# Mutating a nanobody against an MSMEG_0570 family protein

The surface this nanobody covers is a mix of helix, strand and loop on a bacterial MSMEG_0570 family nitrogen starvation response protein. It includes the target's N-terminus, neighboring aromatic side chains and several positive charges.

Target sequence: MRFHIRWPDGRAEACYSPSLVIKEHLDVGASYPLADFLARSRTALTIASDRVEAKYGFPCSRALGQLARIEAAARAFSDTPNPCVHVDAFEE

Starting nanobody: QVQLQESGGGLVQAGGSLRLSCAASGRSISDYDMGWFRKAPGKEREFVAAITEITGIIYYADSVKGRFAFSRDNAKNTVYLQMNSLKPEDTAVYYCVAIDWDSSFSVDTDDYEYWGQGTQVTVSS

Backbone model:
Amino acid sequence: MRFHIRWPDGRAEACYSPSLVIKEHLDVGASYPLADFLARSRTALTIASDRVEAKYGFPCSRALGQLARIEAAARAFSDTPNPCVHVDAFEE
Amino acid sequence: QVQLQESGGGLVQAGGSLRLSCAASGRSISDYDMGWFRKAPGKEREFVAAITEITGIIYYADSVKGRFAFSRDNAKNTVYLQMNSLKPEDTAVYYCVAIDWDSSFSVDTDDYEYWGQGTQVTVSS
Repeated sequence: MRFHIRWPDGRAEACYSPSLVIKEHLDVGASYPLADFLARSRTALTIASDRVEAKYGFPCSRALGQLARIEAAARAFSDTPNPCVHVDAFEE
Repeated sequence: QVQLQESGGGLVQAGGSLRLSCAASGRSISDYDMGWFRKAPGKEREFVAAITEITGIIYYADSVKGRFAFSRDNAKNTVYLQMNSLKPEDTAVYYCVAIDWDSSFSVDTDDYEYWGQGTQVTVSS
């Protein structure tokens, strides 16, 4: 599944998750302060990777890669006042 | 869709070696996380080794670490499991698996993995 976000500069991104657990941590139509979005995304994508590992015995490289991309992209906004990330939709 | 064919199983004495092969057809193995699993009688399927599609990182189960070596040959569309220092507890049917994370809607429901038919490995004491 994917969760569609909008970065503080207006750029849209389709983020990957191997689990629907992201829907328990993010709400469609909500805007989150960047730090809160990162914490929610880290928690949800880590749980999603842990569920893959429970089933297959190794972590989900795509989930952890998505988390790394989110964390890397967030560094571009370190000097942005009050940066927010908006959740546009879930794609199931 | 990917089709997987395992080979290289057989009967071997404890301390011996075998090399399993898994030839893929239909799609490139570079599109998947590729893995080896095993099933012994009366046990659940057990993870053995895997290689990730994106990073090429190889994971091993603790029970085989240092004895087994996973390798991938993209040109032959084939993965291998070199099994050394074999023990009787390594006796199982070994399965090659291709995991397509893009075809799975959610791991919380049934997923889109492709399994080979398996190859029997028997280690005598």

Numbering is sequential along each chain, not by an antibody scheme. All structures and outcomes here come from computation, and none from experiment.

At the start, the nanobody's framework and CDR residues surround target Y56 and F58. Its CDR3 runs past target M1 and P18 through L20, forming salt bridges with target R2, R51, K55 and R62. Each mutant is built on and compared with the working design, the best one up to that point.

## S106L, D108E, T109S

These CDR3 mutations together are predicted to improve binding. Binder L106 trades serine's hydrogen bond to the target L20 backbone for broader contact with target M1, S19 and L20. Binder E108 keeps the links to target S19 and R51, while S109 gains a backbone hydrogen bond to target K55. The added contact may outweigh salt bridges lost elsewhere, though no single mutation can be credited. This becomes the working design.

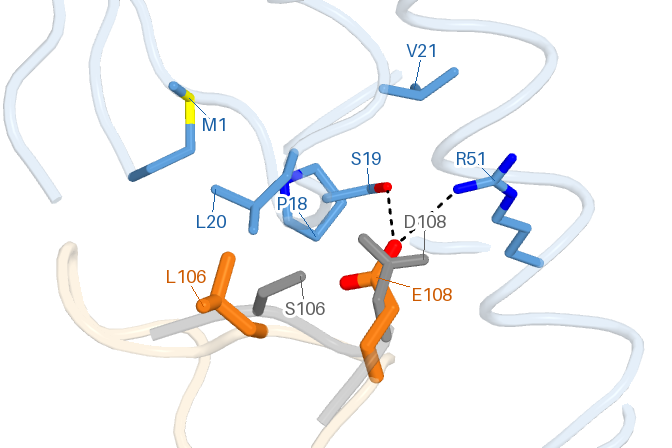
D108E and S106L near target M1, S19, L20 and R51, with old side chains gray, new ones orange and target residues blue. The close-ups each come from a single predicted structure, whose polar contacts are dashed; the text goes by what most predictions agree on, which may be fewer bonds.

## L106F

L106F is predicted to be harmless, with no gain either. The ring still lies against target S19 and L20 but loses M1, suggesting some latitude in the shape of this hydrophobic side chain. Leucine stays.

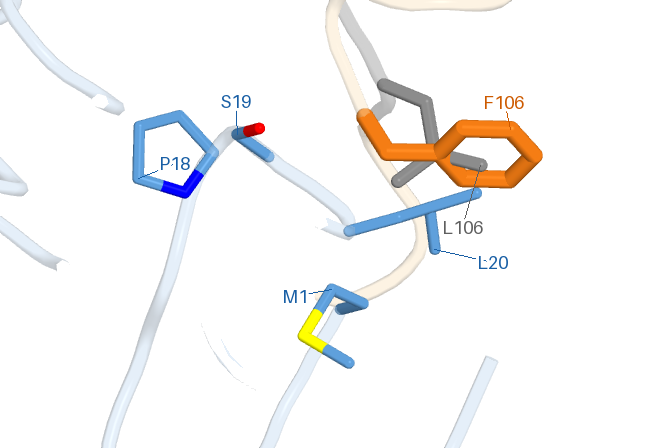
L106F with target M1, P18, S19 and L20.

## D110F

D110F is predicted to impair binding. The binder's aspartate forms a salt bridge with target K55, whereas phenylalanine only rests against the lysine. Losing the charge pairing is the likely cost, and D110 is kept.

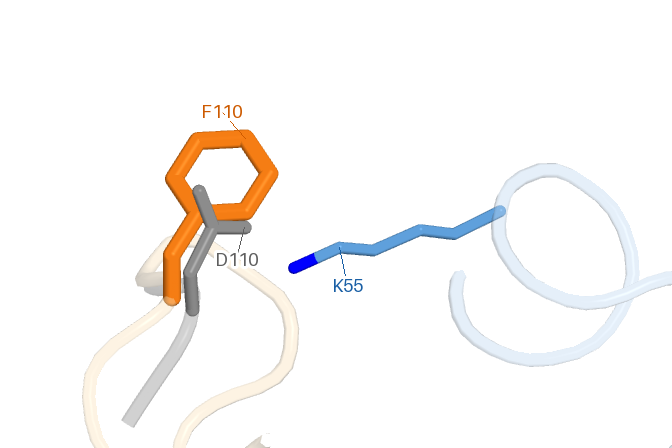
D110F beside target K55.

## T52N, V107I

This pair is far inferior by the score and is dropped. In the working design, binder T52 touches target F58, while V107 nestles among target S19, R51, V52 and K55 and makes a backbone hydrogen bond with P18. Isoleucine might crowd that spot, but the mutant cannot be placed reliably, so the cause is uncertain.

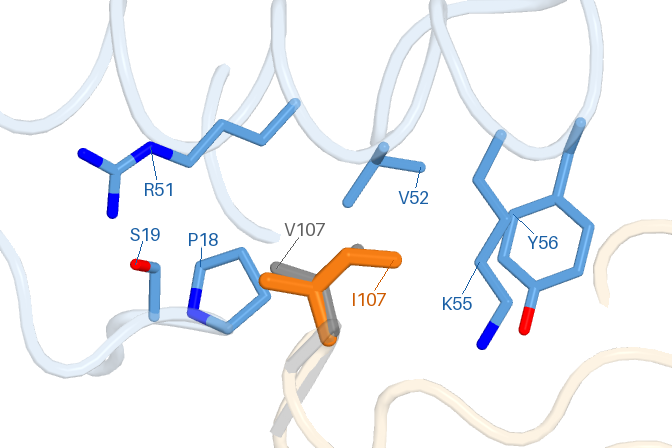
V107I among target P18, S19, R51, V52 and K55.

## D102N

Removing this CDR3 charge with D102N is predicted to be helpful. Both side chains only graze target Y16 and R62, so the contacts do not explain the gain. N102 joins the working design.

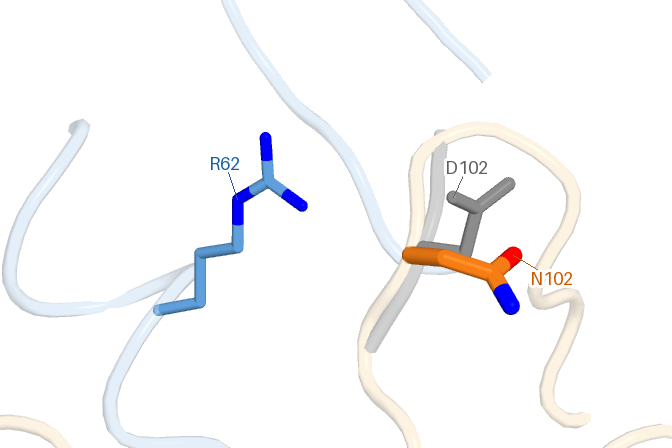
D102N near target R62.

## I99F, S103D

Together, I99F and S103D are superior by the score. Binder F99 meets target Y56 and F58, as isoleucine does. Binder D103 keeps the backbone hydrogen bond to target M1 and adds salt bridges with target R2 and R62. An acid between arginines is a plausible source of the gain, though it is not tested alone. Both mutations carry forward.

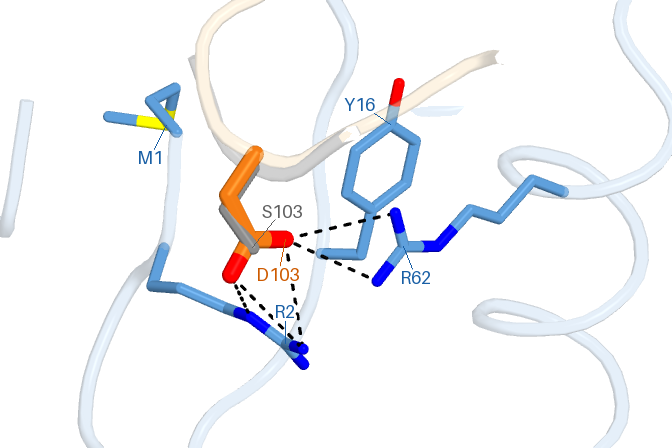
S103D with target M1, R2, Y16 and R62.

## Y59D, D111W

Y59D with D111W is predicted to impair binding severely. The mutations remove the binder tyrosine covering target F58 and P59 and the aspartate that hydrogen-bonds to target Y56. Either could matter, but the model gives no trustworthy arrangement to inspect. Neither is kept.

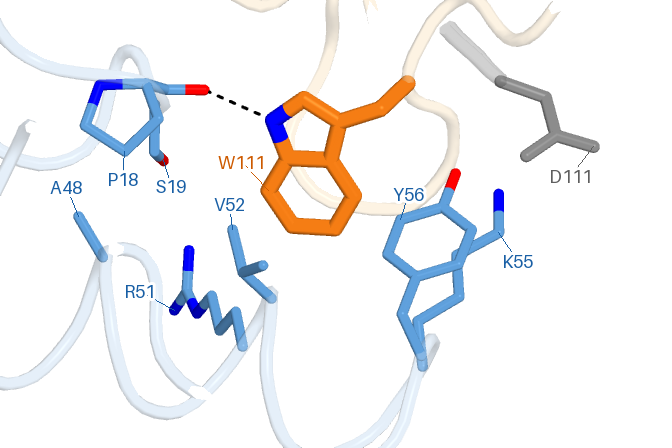
D111W near target R51, V52, K55 and Y56.

## W101K, D111S

The prediction for W101K plus D111S is very harmful. Binder S111 preserves the hydrogen bond to target Y56. K101 keeps the backbone hydrogen bonds but loses tryptophan's contact with target Y16, V52, Y56, C60 and R62. A positive charge may sit poorly in this partly nonpolar site beside an arginine. The working design stands.

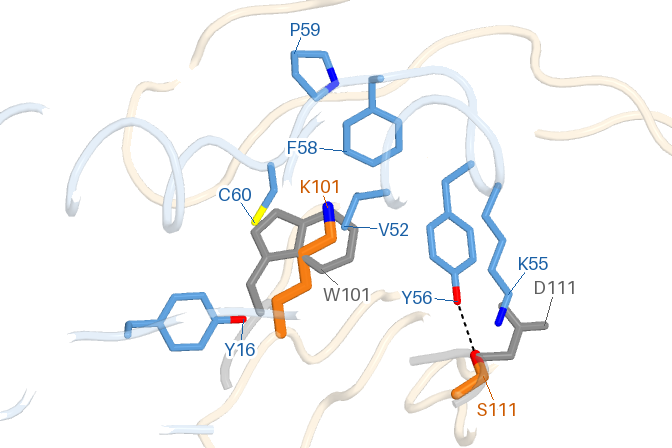
W101K and D111S with target Y16, V52, K55, Y56 and C60.

## T52V, I54L, F105R

By the score, this combination is far inferior. Binder V52 and L54 keep their predecessors' contacts, with V52 also reaching target P59. The clearer change is at binder F105, whose ring lies against target P18 and Y56, while arginine only brushes M1 and P18. Lost nonpolar contact may be responsible, and all three mutations are discarded.

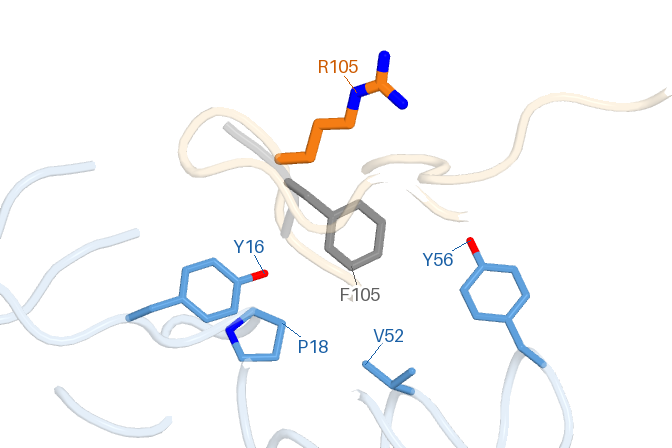
F105R with target Y16, P18, V52 and Y56.

## D103W, F105L, L106I

These mutations are predicted to be very harmful as a group. Binder W103 reaches target Y16 but gives up the salt bridges with R2 and R62. Binder L105 makes only glancing contacts, and I106 loses target S19. The damage could be spread over all three, and none is retained.

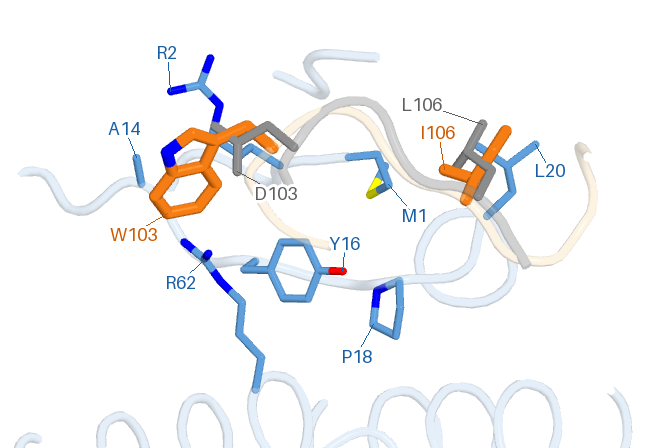
D103W and L106I near target M1, R2, Y16, L20 and R62.

## Y59Q, F99H, D111A

Binding is predicted to be greatly impaired by this trio, which is dropped. More polar side chains replace the binder rings that meet target Y56, F58 and P59, and alanine cannot make D111's side-chain hydrogen bond to target Y56. The mutant's placement is too uncertain to say which matters.

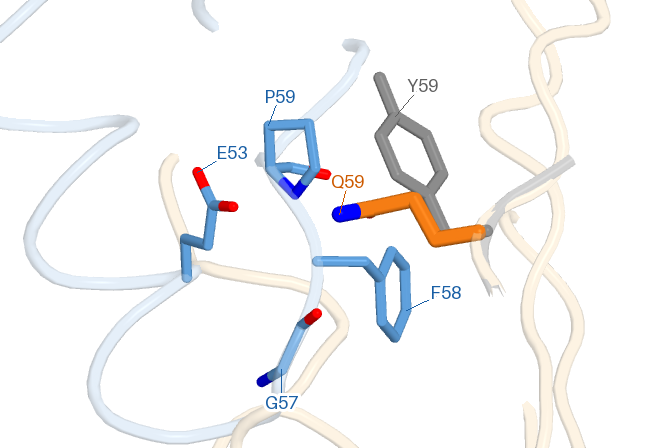
Y59Q, laid onto the earlier design's pose, near target G57, F58 and P59.

## T52P, E53S, W101E

This mutant comes out far inferior by the score. Binder P52 still meets target S61, and binder E53 has little contact to lose. Binder E101 touches target R62 without forming a salt bridge and abandons the rest of tryptophan's site. Charge may again be unwelcome here, though proline could also distort CDR2. Nothing carries forward.

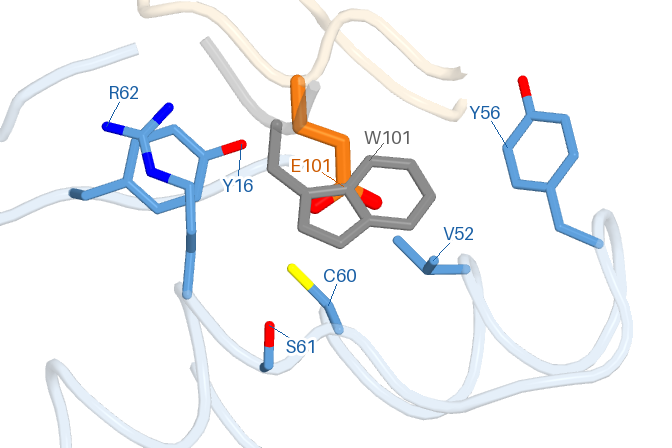
W101E with target Y16, V52, Y56, C60 and R62.

## V107W, D111R

V107W and D111R are predicted to impair binding heavily. Tryptophan leaves the binder valine's spot by target R51, V52 and K55 for M1, P18, L20 and E92, and valine's backbone hydrogen bonds disappear. It is probably too large. Binder R111 also loses the hydrogen bond to target Y56 and brings a like charge near K55. Both are rejected.

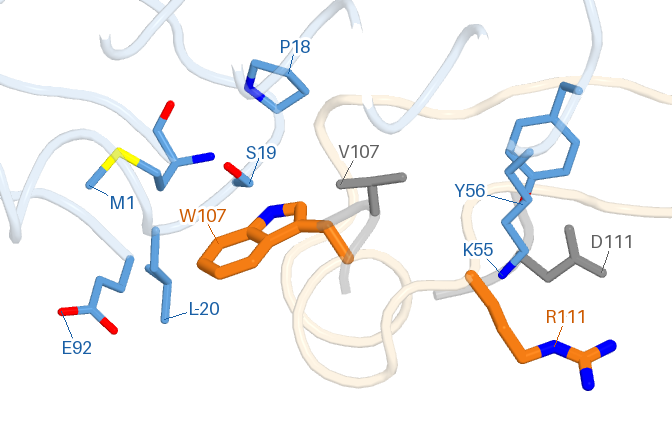
V107W and D111R with target M1, P18, L20, K55, Y56 and E92.

## I54R, L106S

The predicted effect of I54R with L106S is harmful. Binder R54, replacing an isoleucine against target S61 and G65, sits close to target R62, where repulsion is likely. Binder S106 keeps contact with target L20 but loses M1 and S19. Either change could contribute, and neither is adopted.

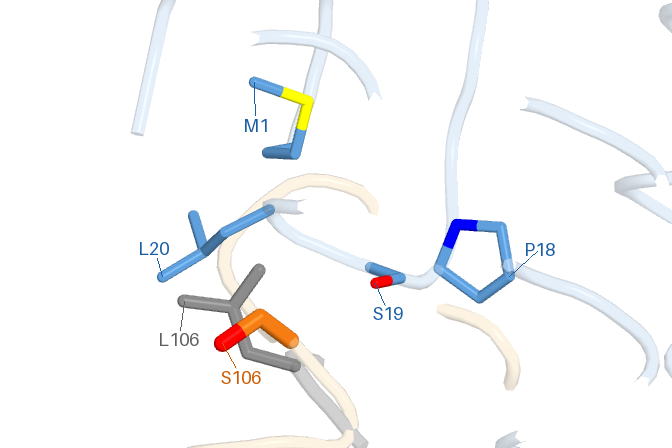
L106S with target M1, P18, S19 and L20.

## F99Y, D110E

Although chemically conservative, F99Y and D110E are predicted to be very harmful. Binder Y99 still meets target Y56 and F58, but E110 loses aspartate's backbone hydrogen bond to target K55, and binder W101 loses target Y16. These shifts do not clearly explain so large a drop. The working design is unchanged.

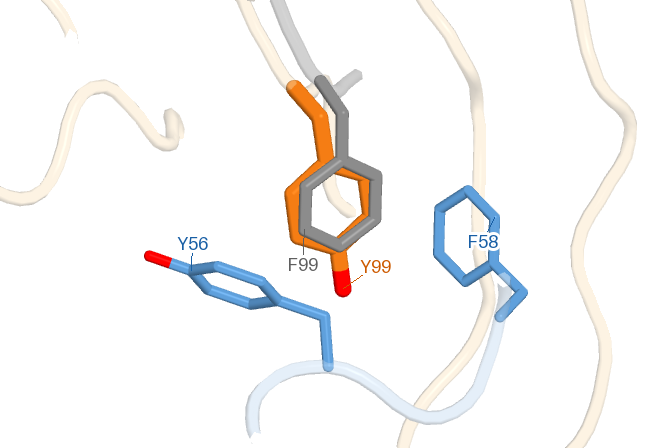
F99Y against target Y56 and F58.

## T52Y

T52Y alone is predicted to impair binding sharply. Tyrosine keeps threonine's contact with target S61, adds F58 and hydrogen-bonds to the target P59 backbone. However, binder I54 loses target S61 and binder D111 loses its bond to target Y56, so the bulky ring may displace the nanobody. Threonine stays.

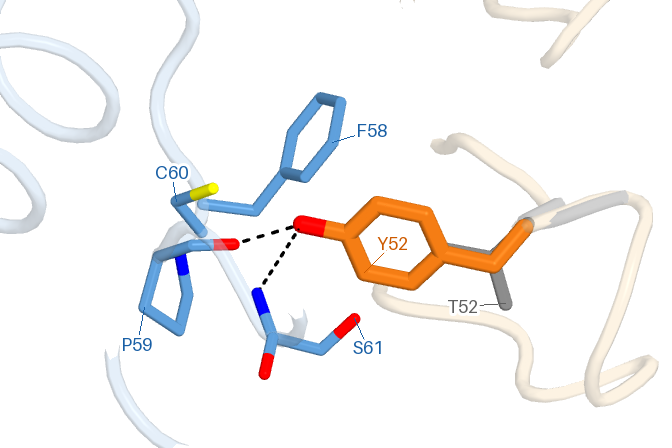
T52Y, with the old binder laid onto the new pose, near target F58, P59, C60 and S61.

## F99I, W101M

F99I with W101M is predicted to improve binding. The restored binder I99 still meets target Y56 and F58. Binder M101 retains only the backbone hydrogen bond to target R62, while binder F105 gains one with target M1. The contacts do not readily explain the gain, though smaller, uncharged side chains may let CDR3 settle better. Tryptophan is evidently dispensable, so its lost contacts alone are unlikely to explain the lysine and glutamate mutants. Both mutations are kept.

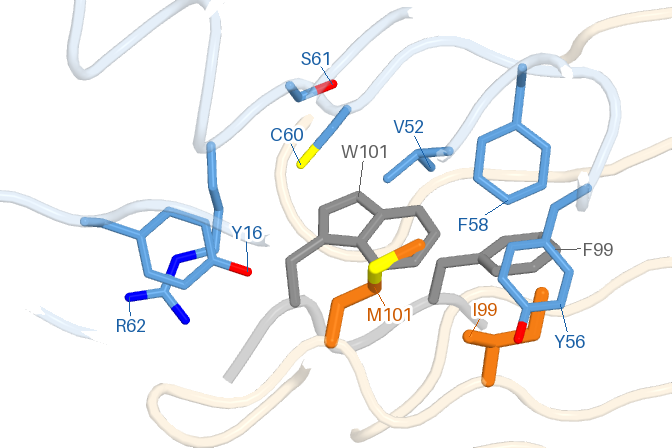
W101M and F99I with target Y16, V52, Y56, F58 and R62.

## The resulting design

That last mutant is the best overall, far superior to the start by the score and with a confidently modelled interface. It differs from the start by W101M, D102N, S103D, S106L, D108E and T109S, all in CDR3.

Final nanobody: QVQLQESGGGLVQAGGSLRLSCAASGRSISDYDMGWFRKAPGKEREFVAAITEITGIIYYADSVKGRFAFSRDNAKNTVYLQMNSLKPEDTAVYYCVAIDMNDSFLVESDDYEYWGQGTQVTVSS

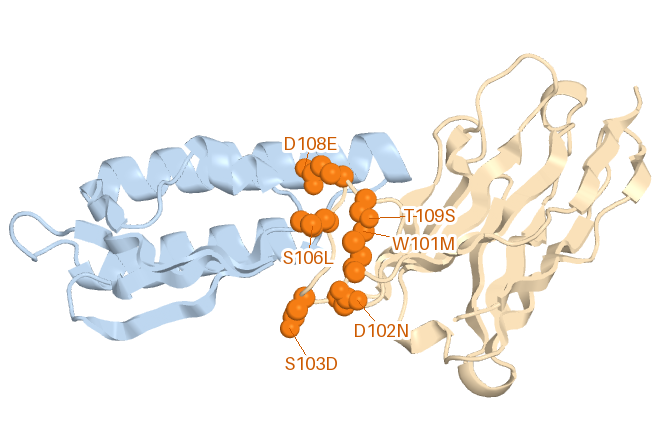
The final complex, with the target pale blue, the binder pale orange and side chains that differ from the start as orange spheres.

## What this target wants

The predictions favor nonpolar cover for target Y56, F58 and P59, supplied by binder F37, A50, Y59 and isoleucine or phenylalanine at 99. Along target M1 and P18 through L20, they favor binder F105, leucine or phenylalanine at 106, and a compact V107, with backbone hydrogen bonds holding the loop in place.

Acidic side chains suit the target's positive charges when well positioned: binder D103 for target R2 and R62, E108 for R51, and D110 and E113 for K55. Binder 102 does better as neutral asparagine, and the favored designs keep 101 uncharged and hydrophobic.

The clearest things to avoid, by these predictions, are a bulky ring at binder 52 and replacing the acid at 110 with a hydrophobic group. Extra bulk at binder 107, charge at 101, arginine at 54, and replacing Y59, F105 or D111 also look unfavorable, though these are tested only alongside other mutations.